# Side-chain substitutions in a nanobody directed at chorismate mutase

Target, chorismate mutase: MARAVNPIDETIIKLLQDQGLIRSEAEARLKKEVYRLQPNEIEKVKNYAQHFGINAKEKLIDEILELRREALIKKCRHNTEHASLSLK

Starting nanobody: QVQLVESGGGMVQPGGSLRLSCAASGFTISSYSMSWVRRAPGKGPEWVSYISRRGGFTLYADSVKGRFTISRDNAKNTLYLQMNSLKPEDTALYYCARENLEALKPDYWGQGTQVTVSS

Predicted starting complex, target first:
Amino acid sequence: MARAVNPIDETIIKLLQDQGLIRSEAEARLKKEVYRLQPNEIEKVKNYAQHFGINAKEKLIDEILELRREALIKKCRHNTEHASLSLK
Amino acid sequence: QVQLVESGGGMVQPGGSLRLSCAASGFTISSYSMSWVRRAPGKGPEWVSYISRRGGFTLYADSVKGRFTISRDNAKNTLYLQMNSLKPEDTALYYCARENLEALKPDYWGQGTQVTVSS
């Protein structure tokens, strides 16, 4: 079975669960918003990596995933802050 | 009004050094991955170096590894390329570029700064 590979993924799952998602729904949203790469994105990363050597592809993909993790966390925190302000 | 302005180019003998600067305005450089790209006479664009958004890694073309160093100063909103042990093959117009990781290509670059390495 898959385990949390990146500790930030568990943080994201917990933030999504705090919004009312069950764990399976939170994992599906994480996969959709962070890990899903389109074939044209993969091809562009491969073309870019030829300029920099064999290890560049994975580093570039990791940077894309990190940016997506940050965007999802920001969305979750904005929603929480907005809901908290509204209750006041 | 995103703007990138390269400077620091010039003429230098083989074996010499130059430091290129790229002053960014209209955006915060620390929010983006950045590259140096060069265009030599009669050739298309070639990626030279890349620095990750958070500074966790850098990448270099094989032809410049060990001689060039990319860096940035987030407080000055400026990207740098230190070029050592320059060769005639490094003669090119050098551009800095802001990478768009959603589109997986640069979305802005400047006018470039000319580097000429000759005897």

The site is helical, with a hydrophobic patch around target Tyr48, Phe52 and Leu60 beside an acidic stretch formed by Glu63, Glu66 and Glu70. The nanobody meets it mainly through CDR2, CDR3 and framework Trp47. Both chains are numbered sequentially, without an antibody numbering scheme. All structures and binding outcomes here are predicted rather than measured.

## 1. S35W and L59K

The S35W/L59K form of the binder is predicted to grip the target far less tightly and is discarded. Binder Ser35 in CDR1 grazes target Tyr48, while Leu59 in CDR2 rests against target Phe52, Ala56 and Leu60. The mutant has no reliable pose, but tryptophan may crowd the interface, and lysine may bury a charge.

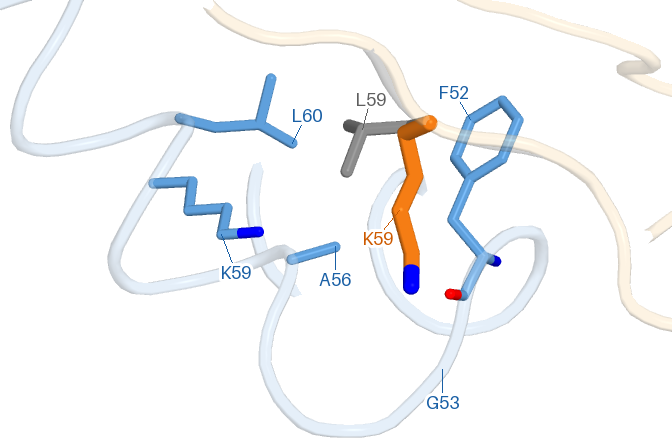
L59K overlaid on the earlier pose near target Phe52, Ala56 and Leu60, with the old side chain gray, the new one orange and target residues blue. Each close-up shows one of several predicted models, with close polar atoms joined by dashes; the text counts only contacts that most of the models share.

## 2. E99R and L101Y

With E99R and L101Y, predicted binding deteriorates sharply, so the starting design stands. In its CDR3, Glu99 hydrogen-bonds to target Tyr48, and Leu101 lies against target Glu63 and Leu67. Both replacements are larger and may not fit, although the mutant cannot be placed confidently.

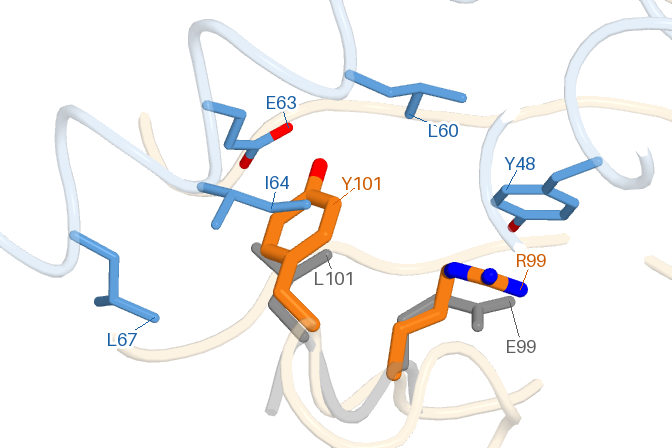
L101Y and E99R overlaid on the earlier pose near target Tyr48, Glu63 and Leu67.

## 3. E99G and L101F

Once E99G and L101F are introduced, the binder is expected to bind far more loosely, and neither is kept. No dependable pose emerges. Glycine removes the side chain that reaches target Tyr48 and may loosen CDR3, while phenylalanine may be too bulky beside target Leu67.

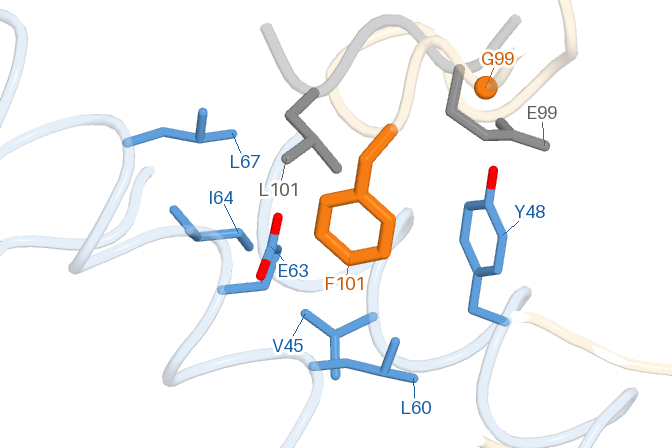
L101F and E99G with target Tyr48, Glu63 and Leu67.

## 4. L101I and L104E

The computed change in binding for L101I with L104E is a large decrease, leaving the starting design ahead. Binder Leu104 in CDR3 nestles against target Lys44, Val45 and Ile64. The mutant's pose is unresolved, but glutamate plausibly suits this largely nonpolar contact poorly. The altered branching of binder Ile101 could also contribute.

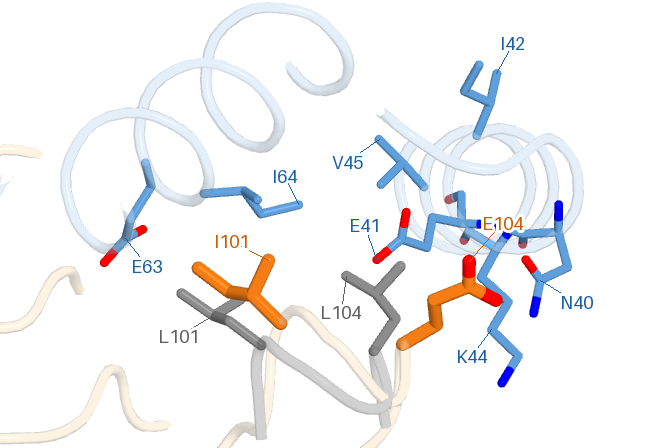
L104E and L101I overlaid on the earlier pose near target Lys44, Val45, Glu63 and Ile64.

## 5. R54D and F57D

The R54D/F57D mutant is predicted to be a worse binder and is set aside. In CDR2, Arg54 forms salt bridges with target Glu66 and Glu70, and Phe57 lies along target Lys59 and Glu63. Two aspartates facing this acidic stretch would probably be repelled, though there is no trustworthy pose to inspect.

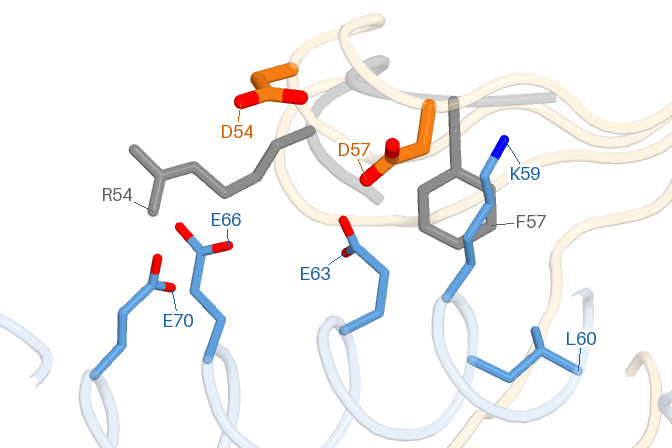
F57D and R54D with target Lys59, Glu63, Glu66 and Glu70.

## 6. R54S and E99L

The R54S/E99L form is modelled as gripping the target much less tightly and is not retained. Its placement is uncertain. Serine cannot reproduce the salt bridges to target Glu66 and Glu70, and leucine cannot supply the hydrogen bond to target Tyr48, so either loss could matter.

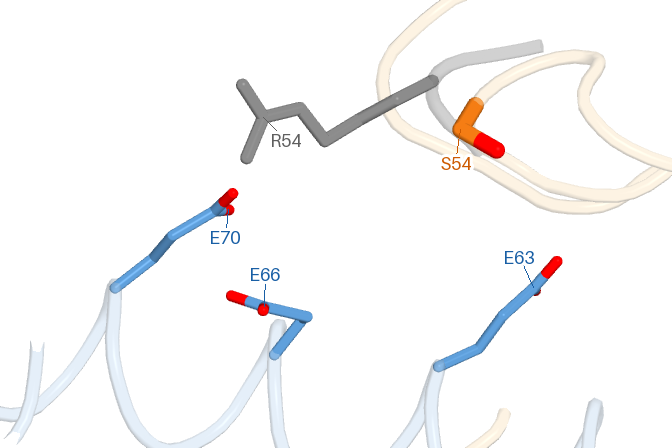
R54S with target Glu63, Glu66 and Glu70.

## 7. Y50F and F57E

With Y50F and F57E, predicted binding deteriorates relative to the starting design, which remains the best so far. Binder Tyr50 in CDR2 contacts target Tyr48 and Leu60 and hydrogen-bonds to target Glu63. No pose is well supported, but phenylalanine lacks the hydroxyl, and the new glutamate may repel that same target carboxylate.

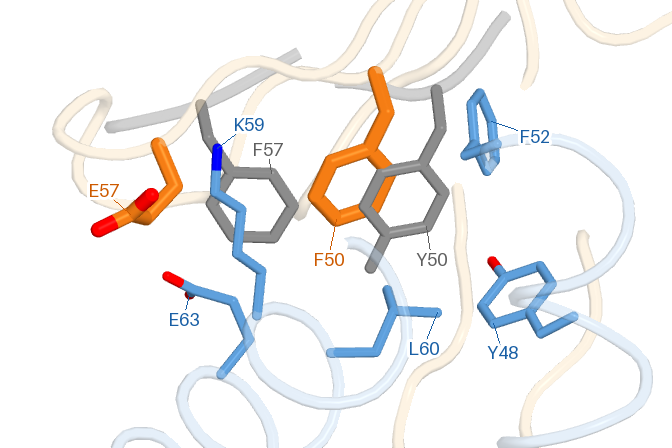
Y50F and F57E with target Tyr48, Lys59, Leu60 and Glu63.

## 8. S33D and F57D

Once S33D and F57D are made, the binder is predicted to bind much more loosely, and the pair is dropped. Binder Ser33 in CDR1 hydrogen-bonds to target Glu63, which binder Phe57 also touches. The mutant lacks a credible pose, but flanking that glutamate with two more negative charges is probably unfavorable.

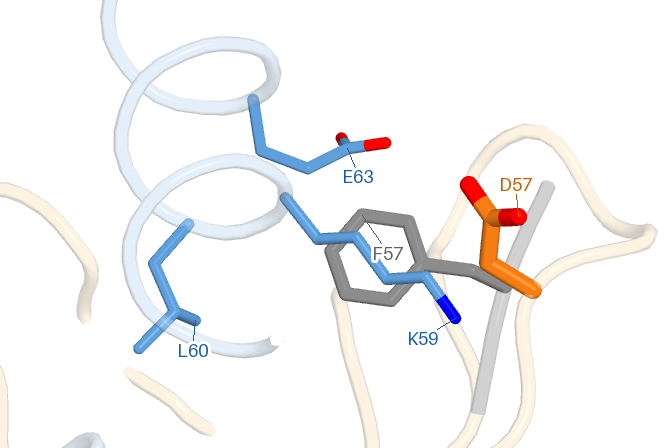
F57D with target Lys59, Leu60 and Glu63.

## 9. S33Y and L59W

For S33Y with L59W, the computed change in binding is a steep decrease, so the starting design is kept. Large rings replace the small serine beside target Glu63 and the leucine against target Phe52, Ala56 and Leu60. Crowding is a reasonable inference, although the mutant's geometry remains undetermined.

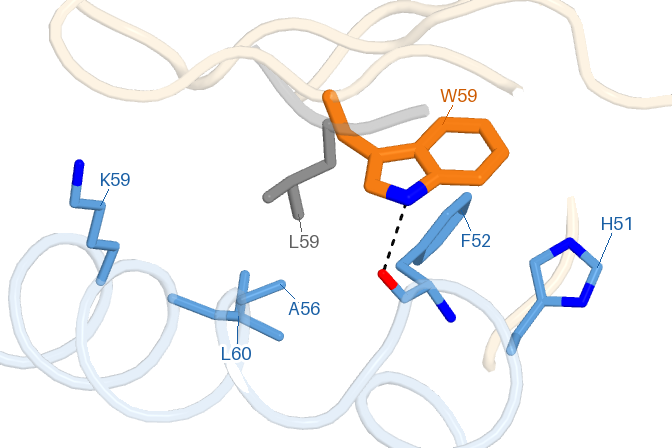
L59W with target Phe52, Ala56 and Leu60.

## 10. E102L and L104M

The E102L/L104M mutant is predicted to be a better binder and becomes the best design so far. In CDR3, Glu102 has no steady partner, whereas Leu102 brushes target Ile64 and Arg68. Binder Met104 keeps the contacts with target Lys44 and Val45 and exchanges Ile64 for Tyr48, which binder Tyr50 ceases to touch. Flexible methionine may fit better, or removing a charge may help near the acidic stretch; the two effects cannot be separated.

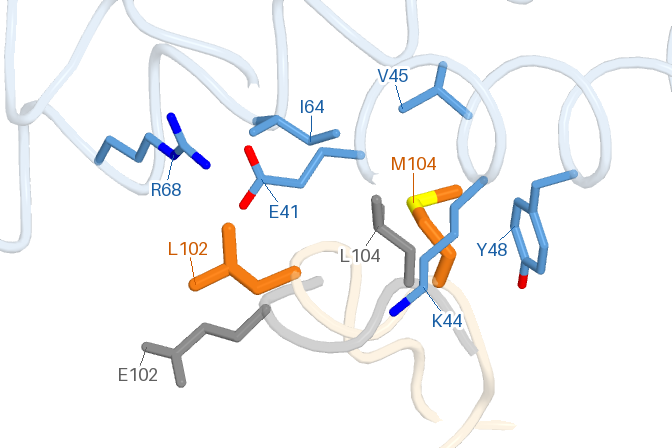
L104M and E102L with target Lys44, Val45, Tyr48, Ile64 and Arg68.

## 11. R53W and L59M

The R53W/L59M form is expected to grip the target less tightly than mutant 10, which is retained. Binder Arg53 in CDR2 makes a salt bridge to target Glu70, a backbone hydrogen bond with Glu63 and a contact with Leu67. Tryptophan lies against target Glu66, Leu67 and Glu70 but makes neither polar interaction. This loss is a likely cause, although binder Met59 could fit less well despite keeping leucine's partners.

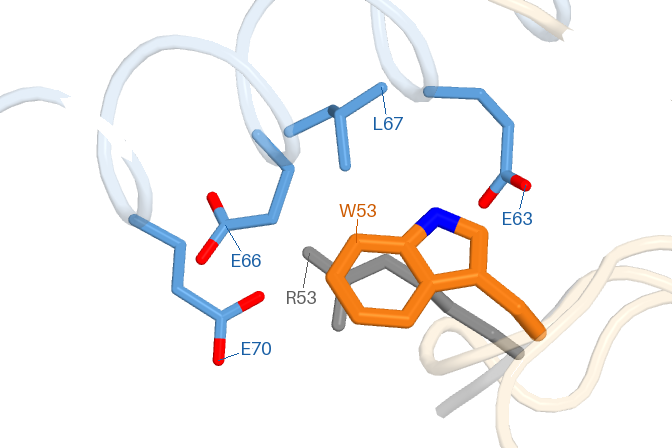
R53W with target Glu63, Glu66, Leu67 and Glu70.

## 12. R53K and L59I

With R53K and L59I, predicted binding deteriorates greatly, and neither is carried forward. Both substitutions are conservative, yet no convincing pose results. Lysine may not match arginine's reach toward target Glu70, and isoleucine may sit awkwardly against target Phe52 and Leu60. Preserving charge and hydrophobicity appears insufficient.

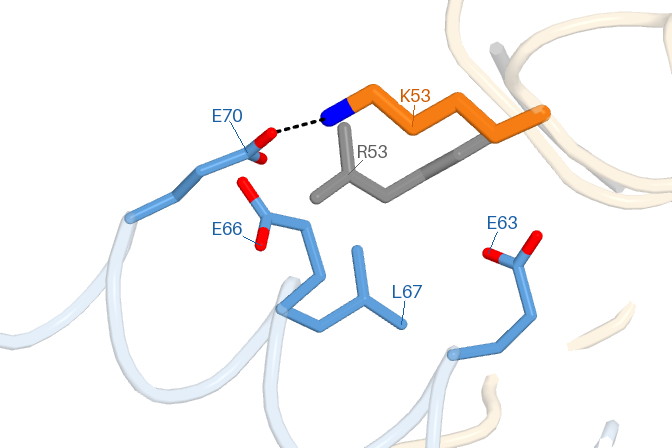
R53K with target Glu63, Glu66, Leu67 and Glu70.

## 13. F57L and E99F

Once F57L and E99F are introduced, the binder is predicted to bind more tightly, making this the best design so far. Binder Leu57 still meets target Lys59 and Glu63, while binder Phe99 keeps the packing against target Tyr48 but gives up the hydrogen bond. An aromatic ring may suit this hydrophobic patch better than a carboxylate, though neither substitution is tested alone.

Nearby contacts also shift. Binder Tyr50 returns from target Phe52 to Tyr48, binder Met104 reaches target Leu60, and binder Lys65 hydrogen-bonds to the backbone of target Phe52. Binder Ser33 and Trp47 lose hydrogen bonds to target Glu63 and Tyr48, respectively.

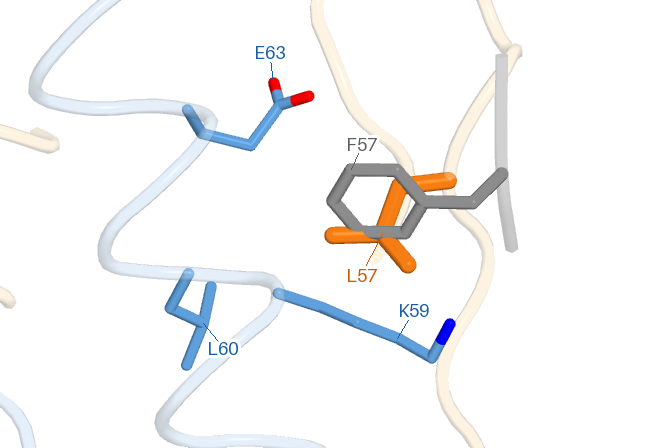
F57L with target Lys59, Leu60 and Glu63.

## 14. I29F and S35N

The computed change in binding for I29F with S35N is an increase, and both CDR1 substitutions are carried forward. Binder position 29 makes no steady target contact in either form. Binder Ser35 by now hydrogen-bonds to target Tyr48, and Asn35 does likewise, so the contacts do not explain the gain.

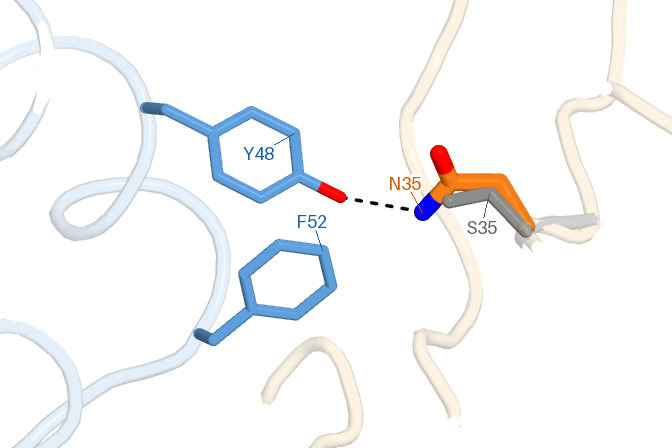
S35N with target Tyr48 and Phe52.

## 15. F99E and M104L

The F99E/M104L mutant is predicted to be a far worse binder than mutant 14 and is rejected. The restored binder Glu99 hydrogen-bonds to target Tyr48 and forms a salt bridge with target Lys44. Binder Leu104 trades methionine's packing against target Lys44, Val45, Tyr48 and Leu60 for a contact with Glu43 and a backbone hydrogen bond with Lys44. Binder Asn100 and Leu102 gain backbone hydrogen bonds, but binder Trp47 leaves target Tyr48. CDR3 appears to shift, and its new polar contacts seemingly fail to repay the lost packing.

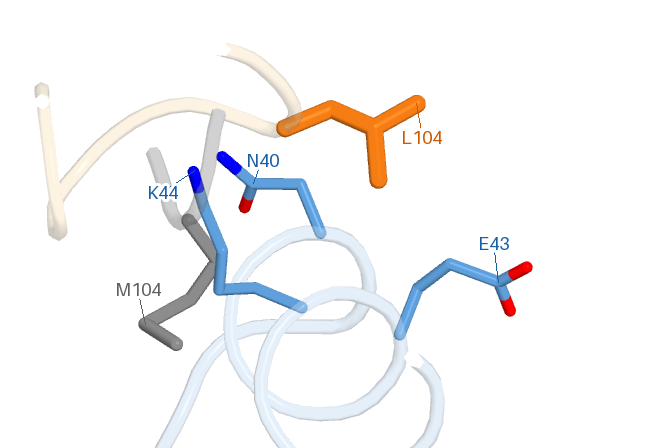
M104L near target Asn40, Glu43 and Lys44, with the old binder overlaid on the new pose.

## 16. L59Y and F99L

The L59Y/F99L form is predicted to grip the target less tightly than mutant 14 and is not kept. Binder Tyr59 retains target Phe52, Ala56 and Leu60, binder Leu99 still meets target Tyr48, and binder Arg53 gains target Leu67. These contacts leave the decline unexplained, though either new side chain may fit less closely.

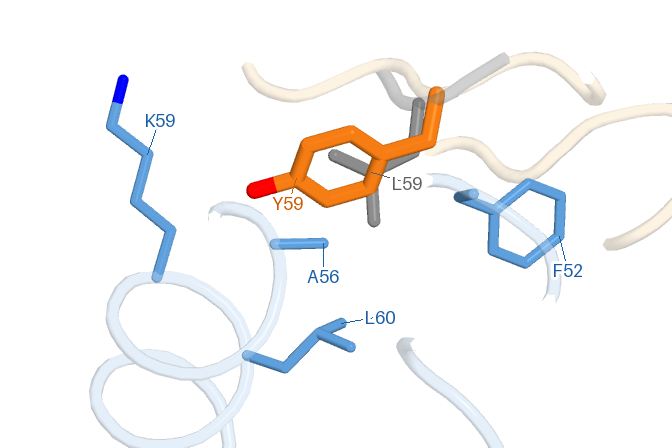
L59Y with target Phe52, Ala56 and Leu60.

## The final design and what the predictions favor

The best design overall is mutant 14: QVQLVESGGGMVQPGGSLRLSCAASGFTFSSYSMNWVRRAPGKGPEWVSYISRRGGLTLYADSVKGRFTISRDNAKNTLYLQMNSLKPEDTALYYCARFNLLAMKPDYWGQGTQVTVSS

It carries I29F, S35N, F57L, E99F, E102L and L104M and is predicted to bind far better than the starting nanobody, with an interface modelled at moderate confidence.

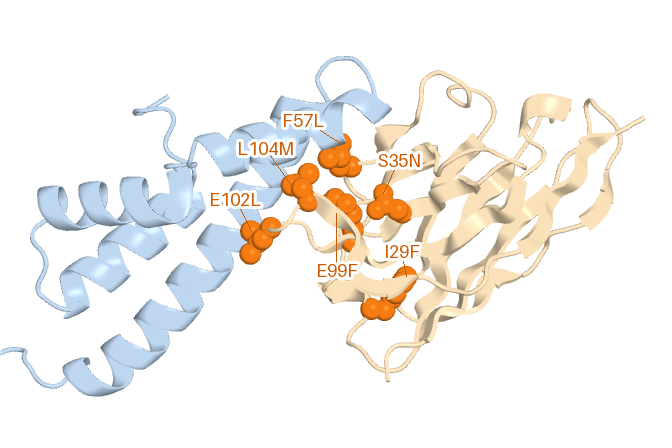
The final complex, with the target pale blue, the binder pale orange and the side chains that differ from the start as orange spheres.

Because the substitutions come in pairs, preferences at single positions are inferences. The predictions favor surrounding target Tyr48 with binder Trp47, Tyr50, Phe99 and Met104, together with a hydrogen bond from Asn35. They favor leucine at binder position 59, against target Phe52, Ala56 and Leu60, and at positions 57, 101 and 102, along the target helix from Lys59 to Leu67. At the acidic edge they favor arginines, with binder Arg53 pairing with target Glu70 and binder Arg54 with both Glu66 and Glu70.

They disfavor combinations that remove either arginine, place acids at binder positions 33, 54, 57 or 104, replace binder Leu59 or Leu101, or exchange the packing around target Tyr48 for polar contacts.